# Designing a minibinder against the avian leukosis virus reverse transcriptase domain

The target was the reverse transcriptase domain of the Gag-Pol polyprotein from avian leukosis virus subgroup A.

Target sequence: LQLGHIEPSLSCWNTPVFVIRKASGSYRLLHDLRAVNAKLVPFGAVQQGAPVLSALPRGWPLMVLDLKDCFFSIPLAEQDREAFAFTLPSVNNQAPARRFQWKVLPQGMTCSPTICQLVVGQVLEPLRLKHPSLRMLHYMDDLLLAASSHDGLEAAGEEVISTLERAGFTISPDKIQREPGVQYLGYKL

Starting binder sequence: SSESEREFERFLRLFARLFGSPRITREGIEELIRKLAERVDDPEFRRVYKIMIAPLRIVLRFMPPQ

Modelled complex:
């Protein structure tokens, strides 16, 4: 279970985990951020919603990009990783419990979508200034581009991909959508 | 306690105002980090405050220098 997203930890902090039993008899270990999320949910304001598609100019060519594993592309500062430490119990207590911590932004935290939106927004801000007519709507792993011309859209798309890749994000090349008939956030456009 | 809850609600309102603003500033994020660090010994909310510093520092890393 050692992915490049976690590392061993000596932290005094702990994020609770719990175990569920599947019908097959096997077990799955779940990260229990419910206590943290519950304290954040009453104020909803730490989480942003999906972009407003009705603001897109009619008839403009569209392109949809996929950011692979957006949260896992965002490293945690080393000094902050201790806050995300957790303990995996040993099977049948045959070995000491193991301690790990996240190296990247974990899933399941209520503010992770907001952070993803802000990071991508900051990475793309120079392009928004350079191309004021370009529309870039980002939500989680999905990025919609709209430009006034097909050639402008293609040039902008290449620049957006290069910029995001320099920032550490991965664009799924086999999932790039071009007109006609792009799908974005469950809509056919 | 009710005072701990009121401080937590104040934090959430400040967080929402900062990230709901059309312009997010480095100074604003740094100030929020400082306020959270002052509260990490709150026995009721210390874990939430500690965890929330991390995403703020991530945002600073991606902001342009002053």
């Amino acid at each position: 279970l050692q992915l490049g997203h976690i590392e061993p930890s000596l932290s005094c902090w702990n994020t609770p985990v719990f175990v569920i039993r599947k019908a097959s008899g096997s077990y799955r270990l779940l990260h229990d951020l419910r206590a943290v999320n519950a304290k954040l949910v009453p104020f909803g304001a730490v989480q942003q919603g999906a972009p407003v598609l009705s603001a897109l100019p009619r008839g403009w060519p569209l392109m949809v990009l996929d950011l692979k594993d957006c949260f896992f592309s965002i490293p945690l500062a080393e000094q902050d990783r201790e806050a995300f430490a957790f303990t995996l119990p040993s099977v049948n207590n045959q070995a000491p419990a193991r301690r790990f911590q996240w190296k990247v932004l974990p899933q399941g935290m209520t503010c992770s979508p907001t952070i993803c939106q802000l990071v991508v927004g900051q990475v793309l801000e120079p392009l928004r200034l350079k191309h004021p007519s370009l529309r870039m709507l980002h939500y989680m792993d999905d990025l919609l581009l709209a430009a006034s011309s097909h050639d402008g859209l293609e040039a902008a798309g290449e620049e957006v991909i290069s910029t995001l890749e320099r920032a550490g994000f991965t664009i799924s090349p086999d999932k790039i959508q071009r007109e006609p008939g792009v799908q974005y956030l469950g809509y056919k456009l | 306690s009710s005072e701990s809850e009121r401080e937590f609600e104040r934090f959430l309102r400040l967080f929402a105002r900062l990230f709901g603003s059309p312009r997010i500033t480095r100074e604003g994020i740094e100030e929020l980090i400082r306020k959270l660090a002052e509260r990490v010994d709150d026995p009721e909310f210390r874990r939430v405050y500690k965890i929330m510093i991390a995403p703020l520092r991530i945002v600073l890393r991606f902001m342009p220098p002053q």

Every structure and outcome described here came from computation rather than experiment.

## Round 1: Phe15His/Pro55Gln

Phe15His/Pro55Gln was predicted to be neutral, so the starting design remained the parent, the basis for the next round. In binder helix 1, Phe15 had rested against target Val46, whereas His15 lay against target Phe43. In helix 3, Gln55 kept proline's contact with target Ile115 but lost that with Cys111. Small gains and losses may have offset each other.

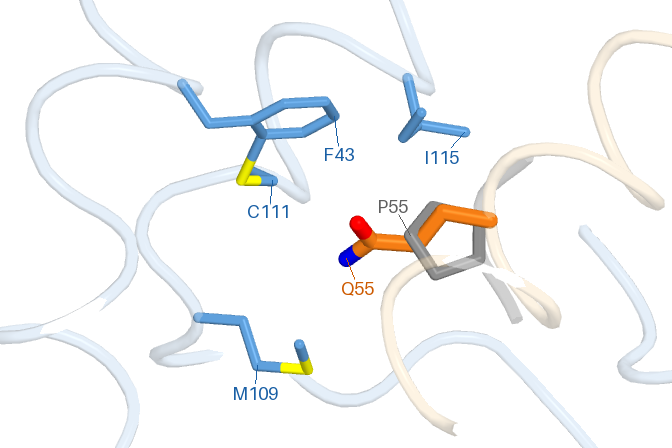
Pro55Gln near target Phe43, Met109, Cys111 and Ile115, with the old side chain gray, the new one orange and target residues blue. In every panel, a dashed line is a polar contact in that particular model; the text counts only contacts that most of the models share.

## Round 2: Leu12Ser/Lys50Trp

The prediction for Leu12Ser/Lys50Trp was neutral, and neither replacement was kept. Ser12 exchanged leucine's contact with target Phe43 for contacts with Leu40 and Val41, including a hydrogen bond to the Val41 backbone. Trp50 stayed against target Trp13 and hydrogen-bonded to Asp80, but gave up lysine's salt bridge with Glu82, which perhaps canceled the gains.

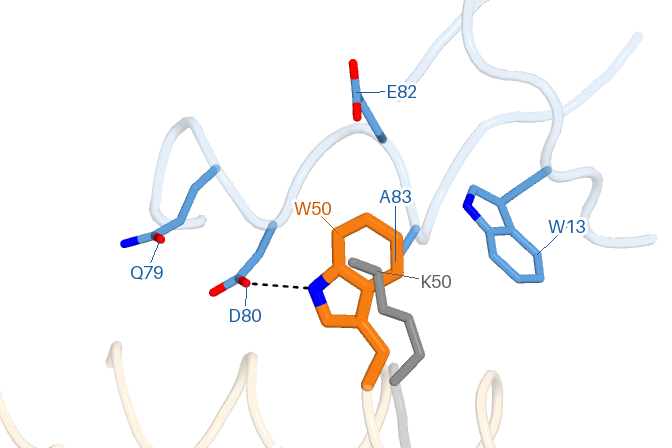
Lys50Trp beside target Trp13, Asp80, Glu82 and Ala83.

## Round 3: Leu12Ser/Lys50Arg

Leu12Ser/Lys50Arg was predicted to be beneficial and became the parent. Ser12 again bonded to the backbone of target Val41. Arg50 preserved the salt bridge with target Glu82, added one with Asp80 and hydrogen-bonded to the Gln79 backbone.

Only position 50 distinguished this design from that of round 2, so its advantage over that variant belonged to arginine. The broad, positive guanidinium group probably suited the neighboring carboxylates better than an uncharged indole did. Serine's own contribution was not isolated.

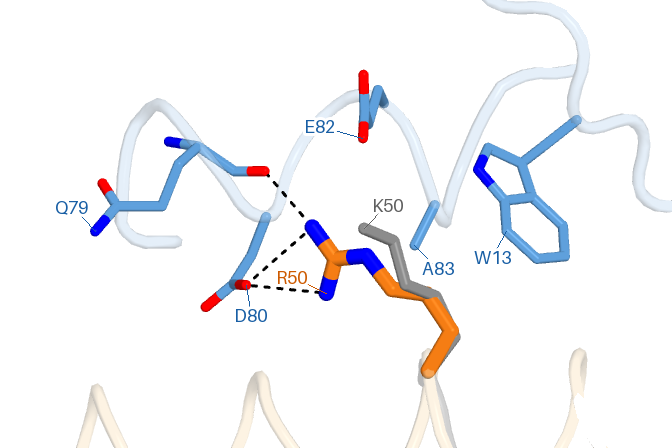
Lys50Arg beside target Trp13, Gln79, Asp80 and Glu82.

## Round 4: Arg13Val/Pro55Tyr

Arg13Val/Pro55Tyr was predicted to be deleterious and was discarded. Arg13 had only grazed target Val41, and valine made no lasting contact. Tyr55 reached target Leu105 and Met109 as well as proline's partners, Cys111 and Ile115. However, binder Ser12 lost its hydrogen bond and binder Ala16 left target Val41, suggesting that the added bulk came at the expense of helix 1.

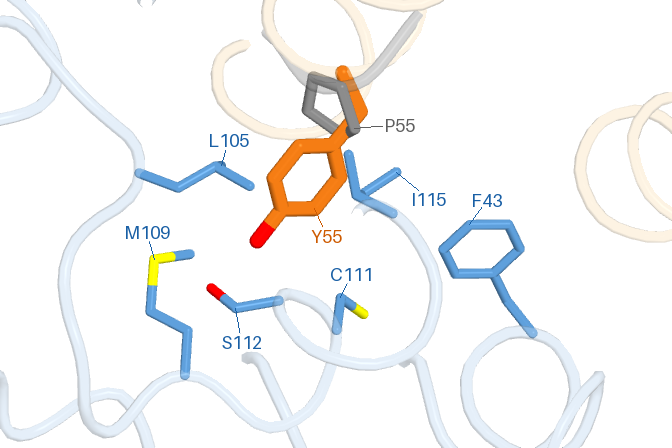
Pro55Tyr among target Leu105, Met109, Cys111 and Ile115.

## Round 5: Phe19Met/Arg47Tyr

Together, Phe19Met/Arg47Tyr had a neutral predicted effect, leaving the parent unchanged. Met19 retained phenylalanine's contacts with target Thr114 and Leu118, but not those with Phe43 and Ile115. Like arginine, Tyr47 lay against target Trp13 and hydrogen-bonded to Thr15. It also reached target Val36 and bonded to the Ala83 backbone, possibly compensating for the reduced packing at position 19.

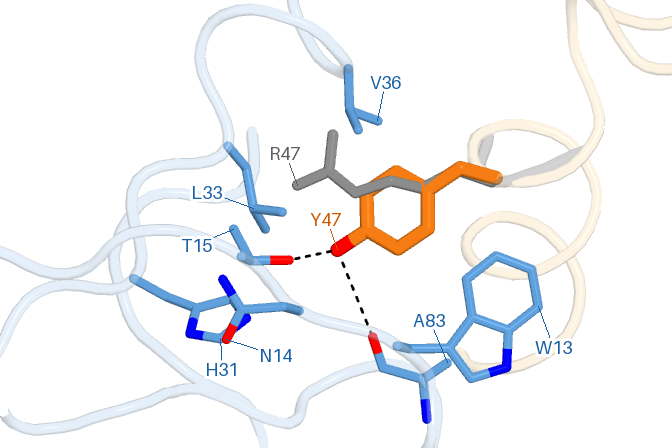
Arg47Tyr with target Trp13, Thr15, Val36 and Ala83.

## Round 6: Ser12Trp/Ile58Trp

For Ser12Trp/Ile58Trp the prediction was deleterious, and the parent was retained. Trp12 touched target Leu40 and Phe43 but forfeited serine's hydrogen bond to Val41. Trp58 extended beyond isoleucine's partner, target Ile74, to Pro75, Val119 and Phe169. Binder Phe15 and Ala16 meanwhile lost contacts, so the large rings may have disturbed the seating of helix 1.

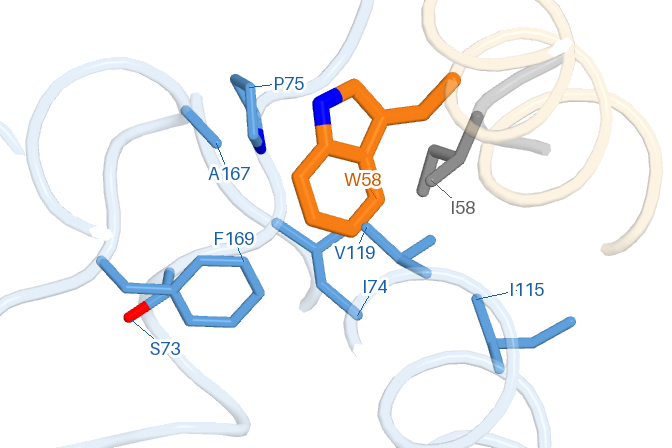
Ile58Trp among target Ile74, Pro75, Val119 and Phe169.

## Round 7: Val48Ile/Phe62Tyr

Val48Ile/Phe62Tyr, both in helix 3, was predicted to be beneficial and was carried forward. Ile48 kept valine's contact with target Val36 and also reached Lys39. Tyr62 kept the ring against target Val119 and Val123 while adding Gln122. Each replacement enlarged a side chain modestly and preserved its existing packing, a plausible source of the gain, although neither was tested alone.

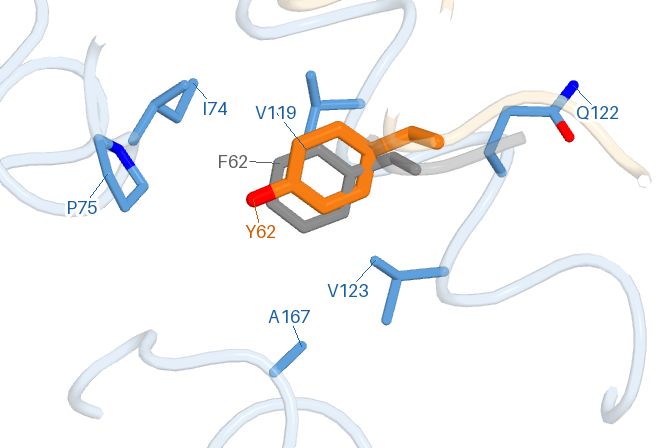
Phe62Tyr beside target Val119, Gln122 and Val123.

## Round 8: Phe15Met/Phe19Leu

Phe15Met/Phe19Leu was predicted to be neutral and was not adopted. Both new side chains still touched target Phe43, but position 15 lost target Cys111 and position 19 lost target Thr114. Leu19 stayed against target Ile115 and Leu118. This hydrophobic patch apparently accepted nonaromatic side chains about as readily as aromatic ones.

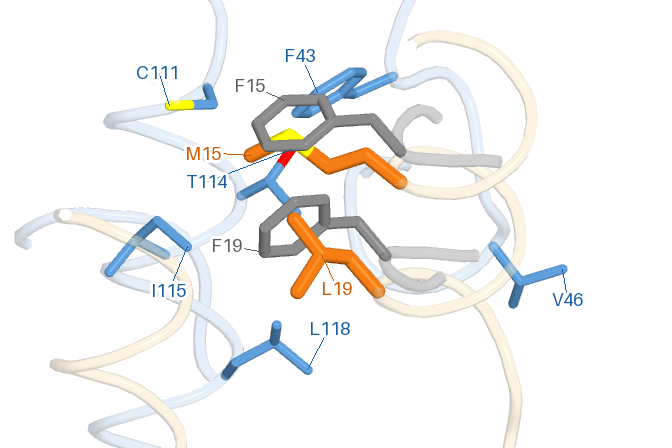
Phe15Met/Phe19Leu near target Phe43, Cys111, Thr114, Ile115 and Leu118.

## Round 9: Phe15His/Phe19Leu/Ile24Leu

A slightly beneficial effect was predicted for Phe15His/Phe19Leu/Ile24Leu, which became the parent. His15 only brushed target Phe43, where phenylalanine had engaged both Phe43 and Cys111. Leu19 held target Phe43 and Ile115 but relinquished Thr114 and Leu118. In a binder loop, Leu24 now covered target Leu118, whereas Ile24 had made no stable contact.

Because round 8 had also included Phe19Leu, the small difference pointed to His15, Leu24 or their combination.

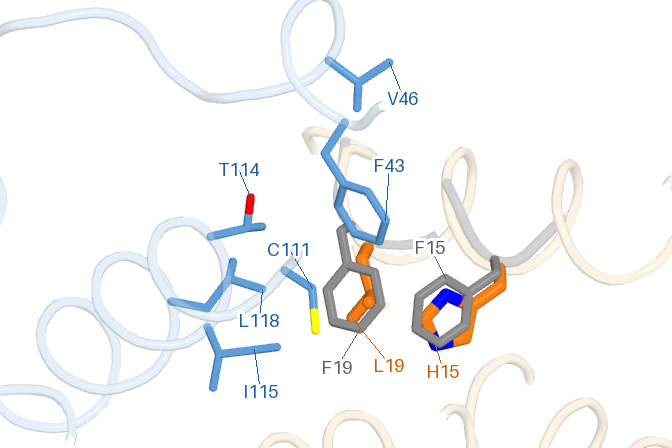
Phe15His/Phe19Leu near target Phe43, Cys111, Ile115 and Leu118.

## Round 10: Glu7Arg/Lys35Glu/Phe45Tyr

Glu7Arg/Lys35Glu/Phe45Tyr was predicted to be deleterious and was dropped. Binder positions 7 and 35 had no persistent target contact before or after their charge reversals, and either ring at position 45 merely skimmed target Lys39. Elsewhere, binder Ala16 lost target Val41 and binder Pro55 lost target Met109. The contacts of the replaced residues did not explain the result.

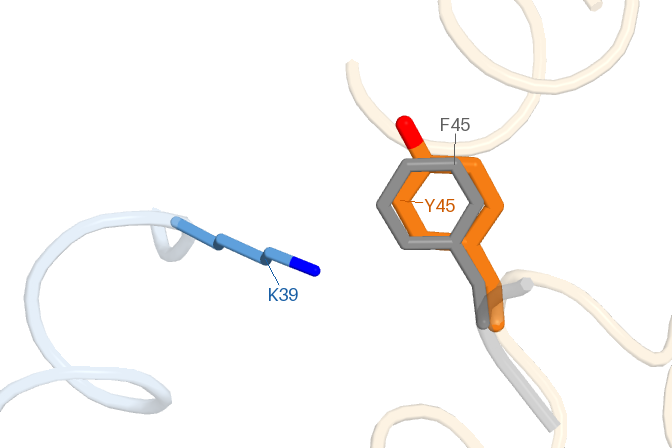
Phe45Tyr beside target Lys39.

## Round 11: His15Met/Glu30Gln

With His15Met/Glu30Gln, the predicted effect was deleterious, so the parent stood. Met15 lay more fully against target Phe43 than histidine had, and position 30 in helix 2 remained outside the interface. Yet binder Leu19 lost target Ile115, and binder Leu24 lost target Leu118. These losses may have outweighed the local gain, though they could not be assigned to either replacement.

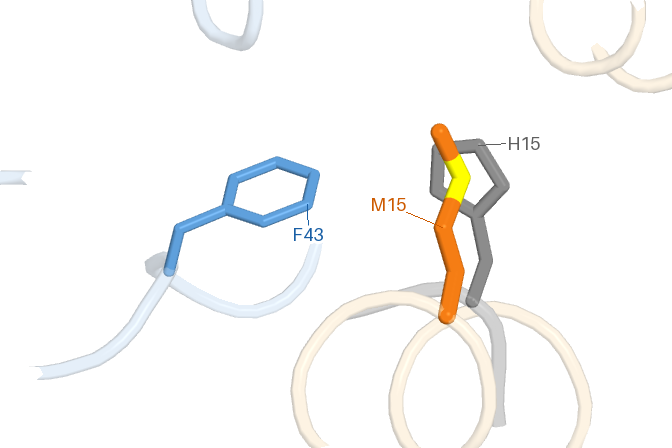
His15Met beside target Phe43.

## Round 12: Met52Ile/Arg57Lys/Tyr62Asp

Met52Ile/Arg57Lys/Tyr62Asp was predicted to be strongly deleterious and was rejected. Ile52 preserved the contact with target Leu40, and Lys57 kept the salt bridge with target Asp80 while losing Gln79. Asp62 made only glancing contact with target Val119 and Gln122, where tyrosine had covered Val119 and Val123. Placing a short, charged side chain beside these valines was the likeliest cause, although it was not isolated.

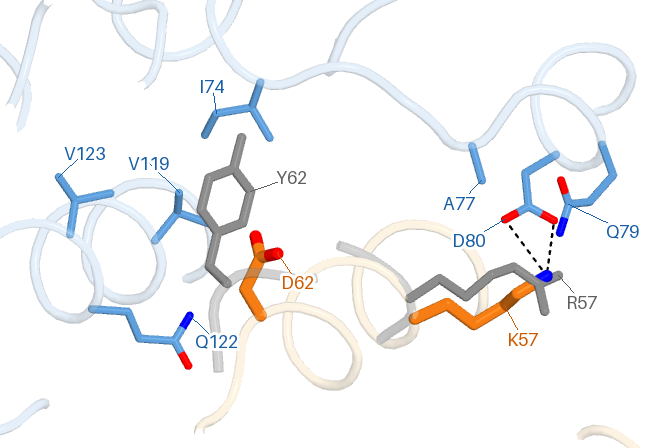
Arg57Lys/Tyr62Asp with target Gln79, Asp80, Val119, Gln122 and Val123.

## Round 13: Ala54Asn/Ile58Tyr/Met63Gln

The prediction for Ala54Asn/Ile58Tyr/Met63Gln was strongly deleterious, and none was kept. In the parent, Ala54 sat against target Asp80 and Phe84, Ile58 lay against target Ile74 and Ile115, and Met63 scarcely reached target Gln122. The variant could not be placed reliably on the target, leaving its contacts unknown. Larger, more polar residues at 54 and 58 may have prevented helix 3 from settling.

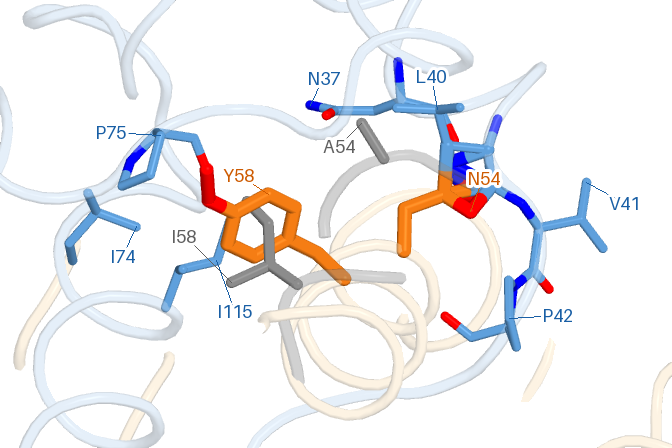
Ala54Asn/Ile58Tyr with target Asn37, Leu40, Val41, Pro42, Ile74, Pro75 and Ile115.

## Round 14: Ile48Leu/Met52Val

Ile48Leu/Met52Val was predicted to be deleterious and went no further. Leu48 touched target Val36 and Lys39, as isoleucine had, but the shorter Val52 hardly reached methionine's partner, target Leu40. Binder Leu19 also lost target Phe43 and Ile115. Both positions stayed hydrophobic, which suggested that length and branching mattered in at least one of them.

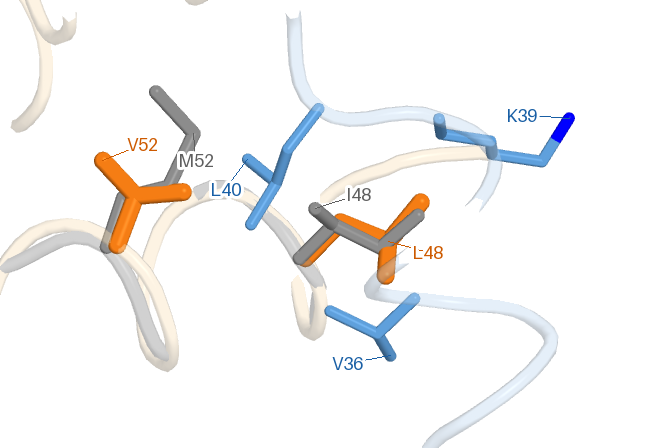
Ile48Leu/Met52Val beside target Val36, Lys39 and Leu40.

## Round 15: Arg47Leu/Arg57Asn

A neutral outcome was predicted for Arg47Leu/Arg57Asn, and the parent was unchanged. Leu47 remained against target Trp13 without arginine's hydrogen bond to Thr15. Asn57 formed a hydrogen bond with target Asp80 in place of the salt bridge. Binder Arg50 regained its own salt bridge with Asp80, lost in round 9, and this perhaps made up the difference.

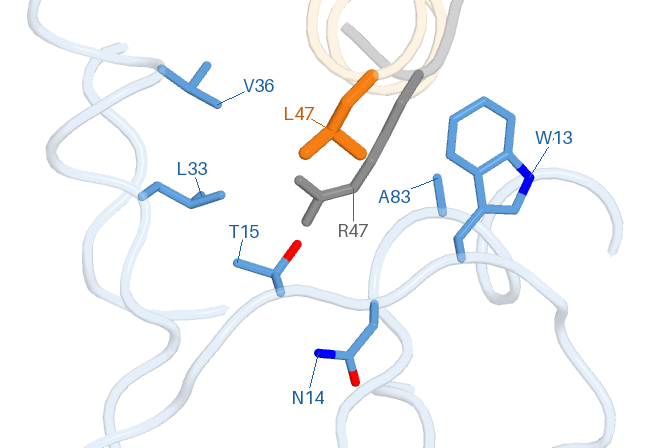
Arg47Leu near target Trp13, Thr15 and Val36.

## Round 16: Ala16Glu/Arg50Val

Ala16Glu/Arg50Val was predicted to be neutral and was not carried forward. Glu16 kept alanine's contacts with target Val41 and Phe43 and added a hydrogen bond to the Gly44 backbone. Val50 touched only target Ala83, giving up arginine's interactions with Trp13, Gln79 and Glu82. Either gains elsewhere compensated, or arginine mattered less in this parent than round 3 had suggested.

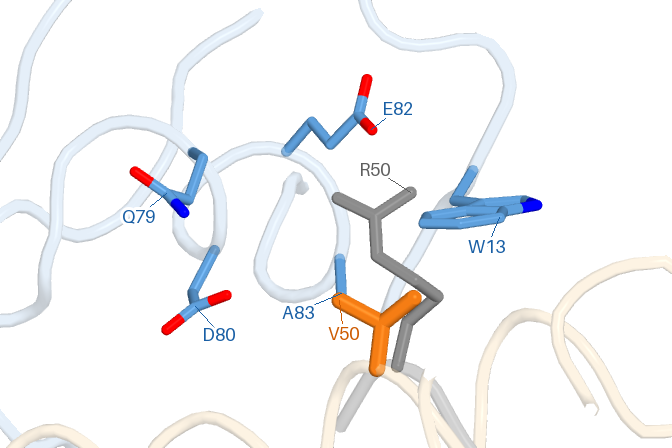
Arg50Val beside target Trp13, Gln79, Glu82 and Ala83.

## Round 17: Ala54Trp/Arg57Tyr

Ala54Trp/Arg57Tyr was predicted to be strongly deleterious and was discarded. Ala54 had fitted against target Asp80 and Phe84, and Arg57 had formed a salt bridge with Asp80. No dependable arrangement of the new complex emerged. Since round 15 had tolerated the loss of Arg57, crowding by tryptophan at 54 seemed the more likely cause, though tyrosine could have contributed.

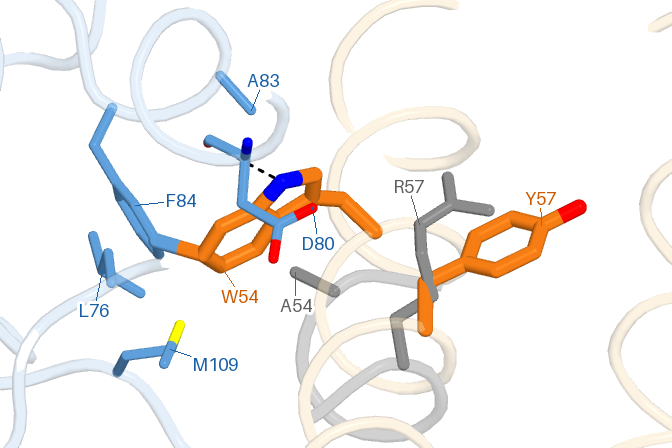
Ala54Trp/Arg57Tyr near target Leu76, Asp80, Ala83, Phe84 and Met109, with the parent superimposed on the variant's pose.

## The resulting design

The best design was the parent established in round 9, carrying Leu12Ser/Phe15His/Phe19Leu/Ile24Leu/Val48Ile/Lys50Arg/Phe62Tyr. It was predicted to be a large improvement over the starting binder, and its interface was modeled with moderate confidence.

Final binder sequence: SSESEREFERFSRLHARLLGSPRLTREGIEELIRKLAERVDDPEFRRIYRIMIAPLRIVLRYMPPQ

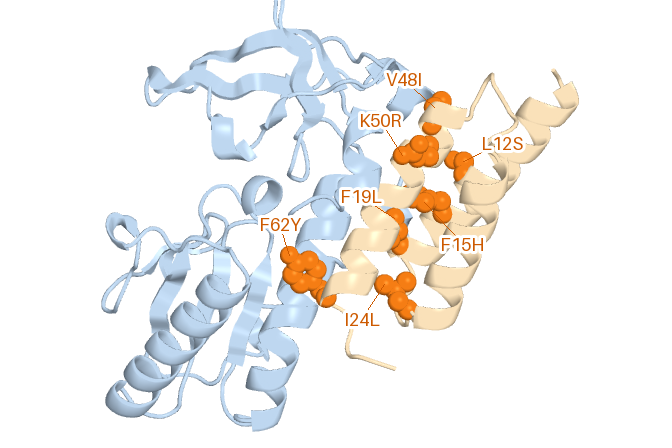
The final complex, with the target pale blue, the binder pale orange and side chains that differ from the start as orange spheres.

## What the predictions favored

Binder helix 3 carried most of the interface, and the predictions favored hydrophobic side chains of well-matched size along it. Ile48, Ile51 and Met52 covered target Val36, Lys39, Leu40 and Phe84. The compact Ala54 sat against target Asp80 and Phe84, while Pro55 and Ile58 met the surface formed by target Ile74, Met109, Cys111 and Ile115. An aromatic ring at binder position 62 suited target Val119 and Val123.

Near target Asp80 and Glu82, arginine was preferred to tryptophan at binder position 50. The charged contacts nevertheless appeared exchangeable, since binder Arg47, Arg50 and Arg57 were each replaced in a neutral pair.

In helix 1 and the following loop, the favored design had a small hydrogen-bonding residue at 12, facing the backbone of target Val41. It combined histidine at 15 with leucines at 19 and 24, which covered target Phe43, Ile115 and Leu118.

The predictions most strongly disfavored combinations that enlarged binder Ala54 or put aspartate at 62. They also disfavored those with bulky aromatics at 12, 55 or 58, or with leucine at 48 and valine at 52. Because replacements were always made together, these preferences remained inferences. Overall, modest changes tended to fare better than large side chains that gained contacts locally while others were lost nearby.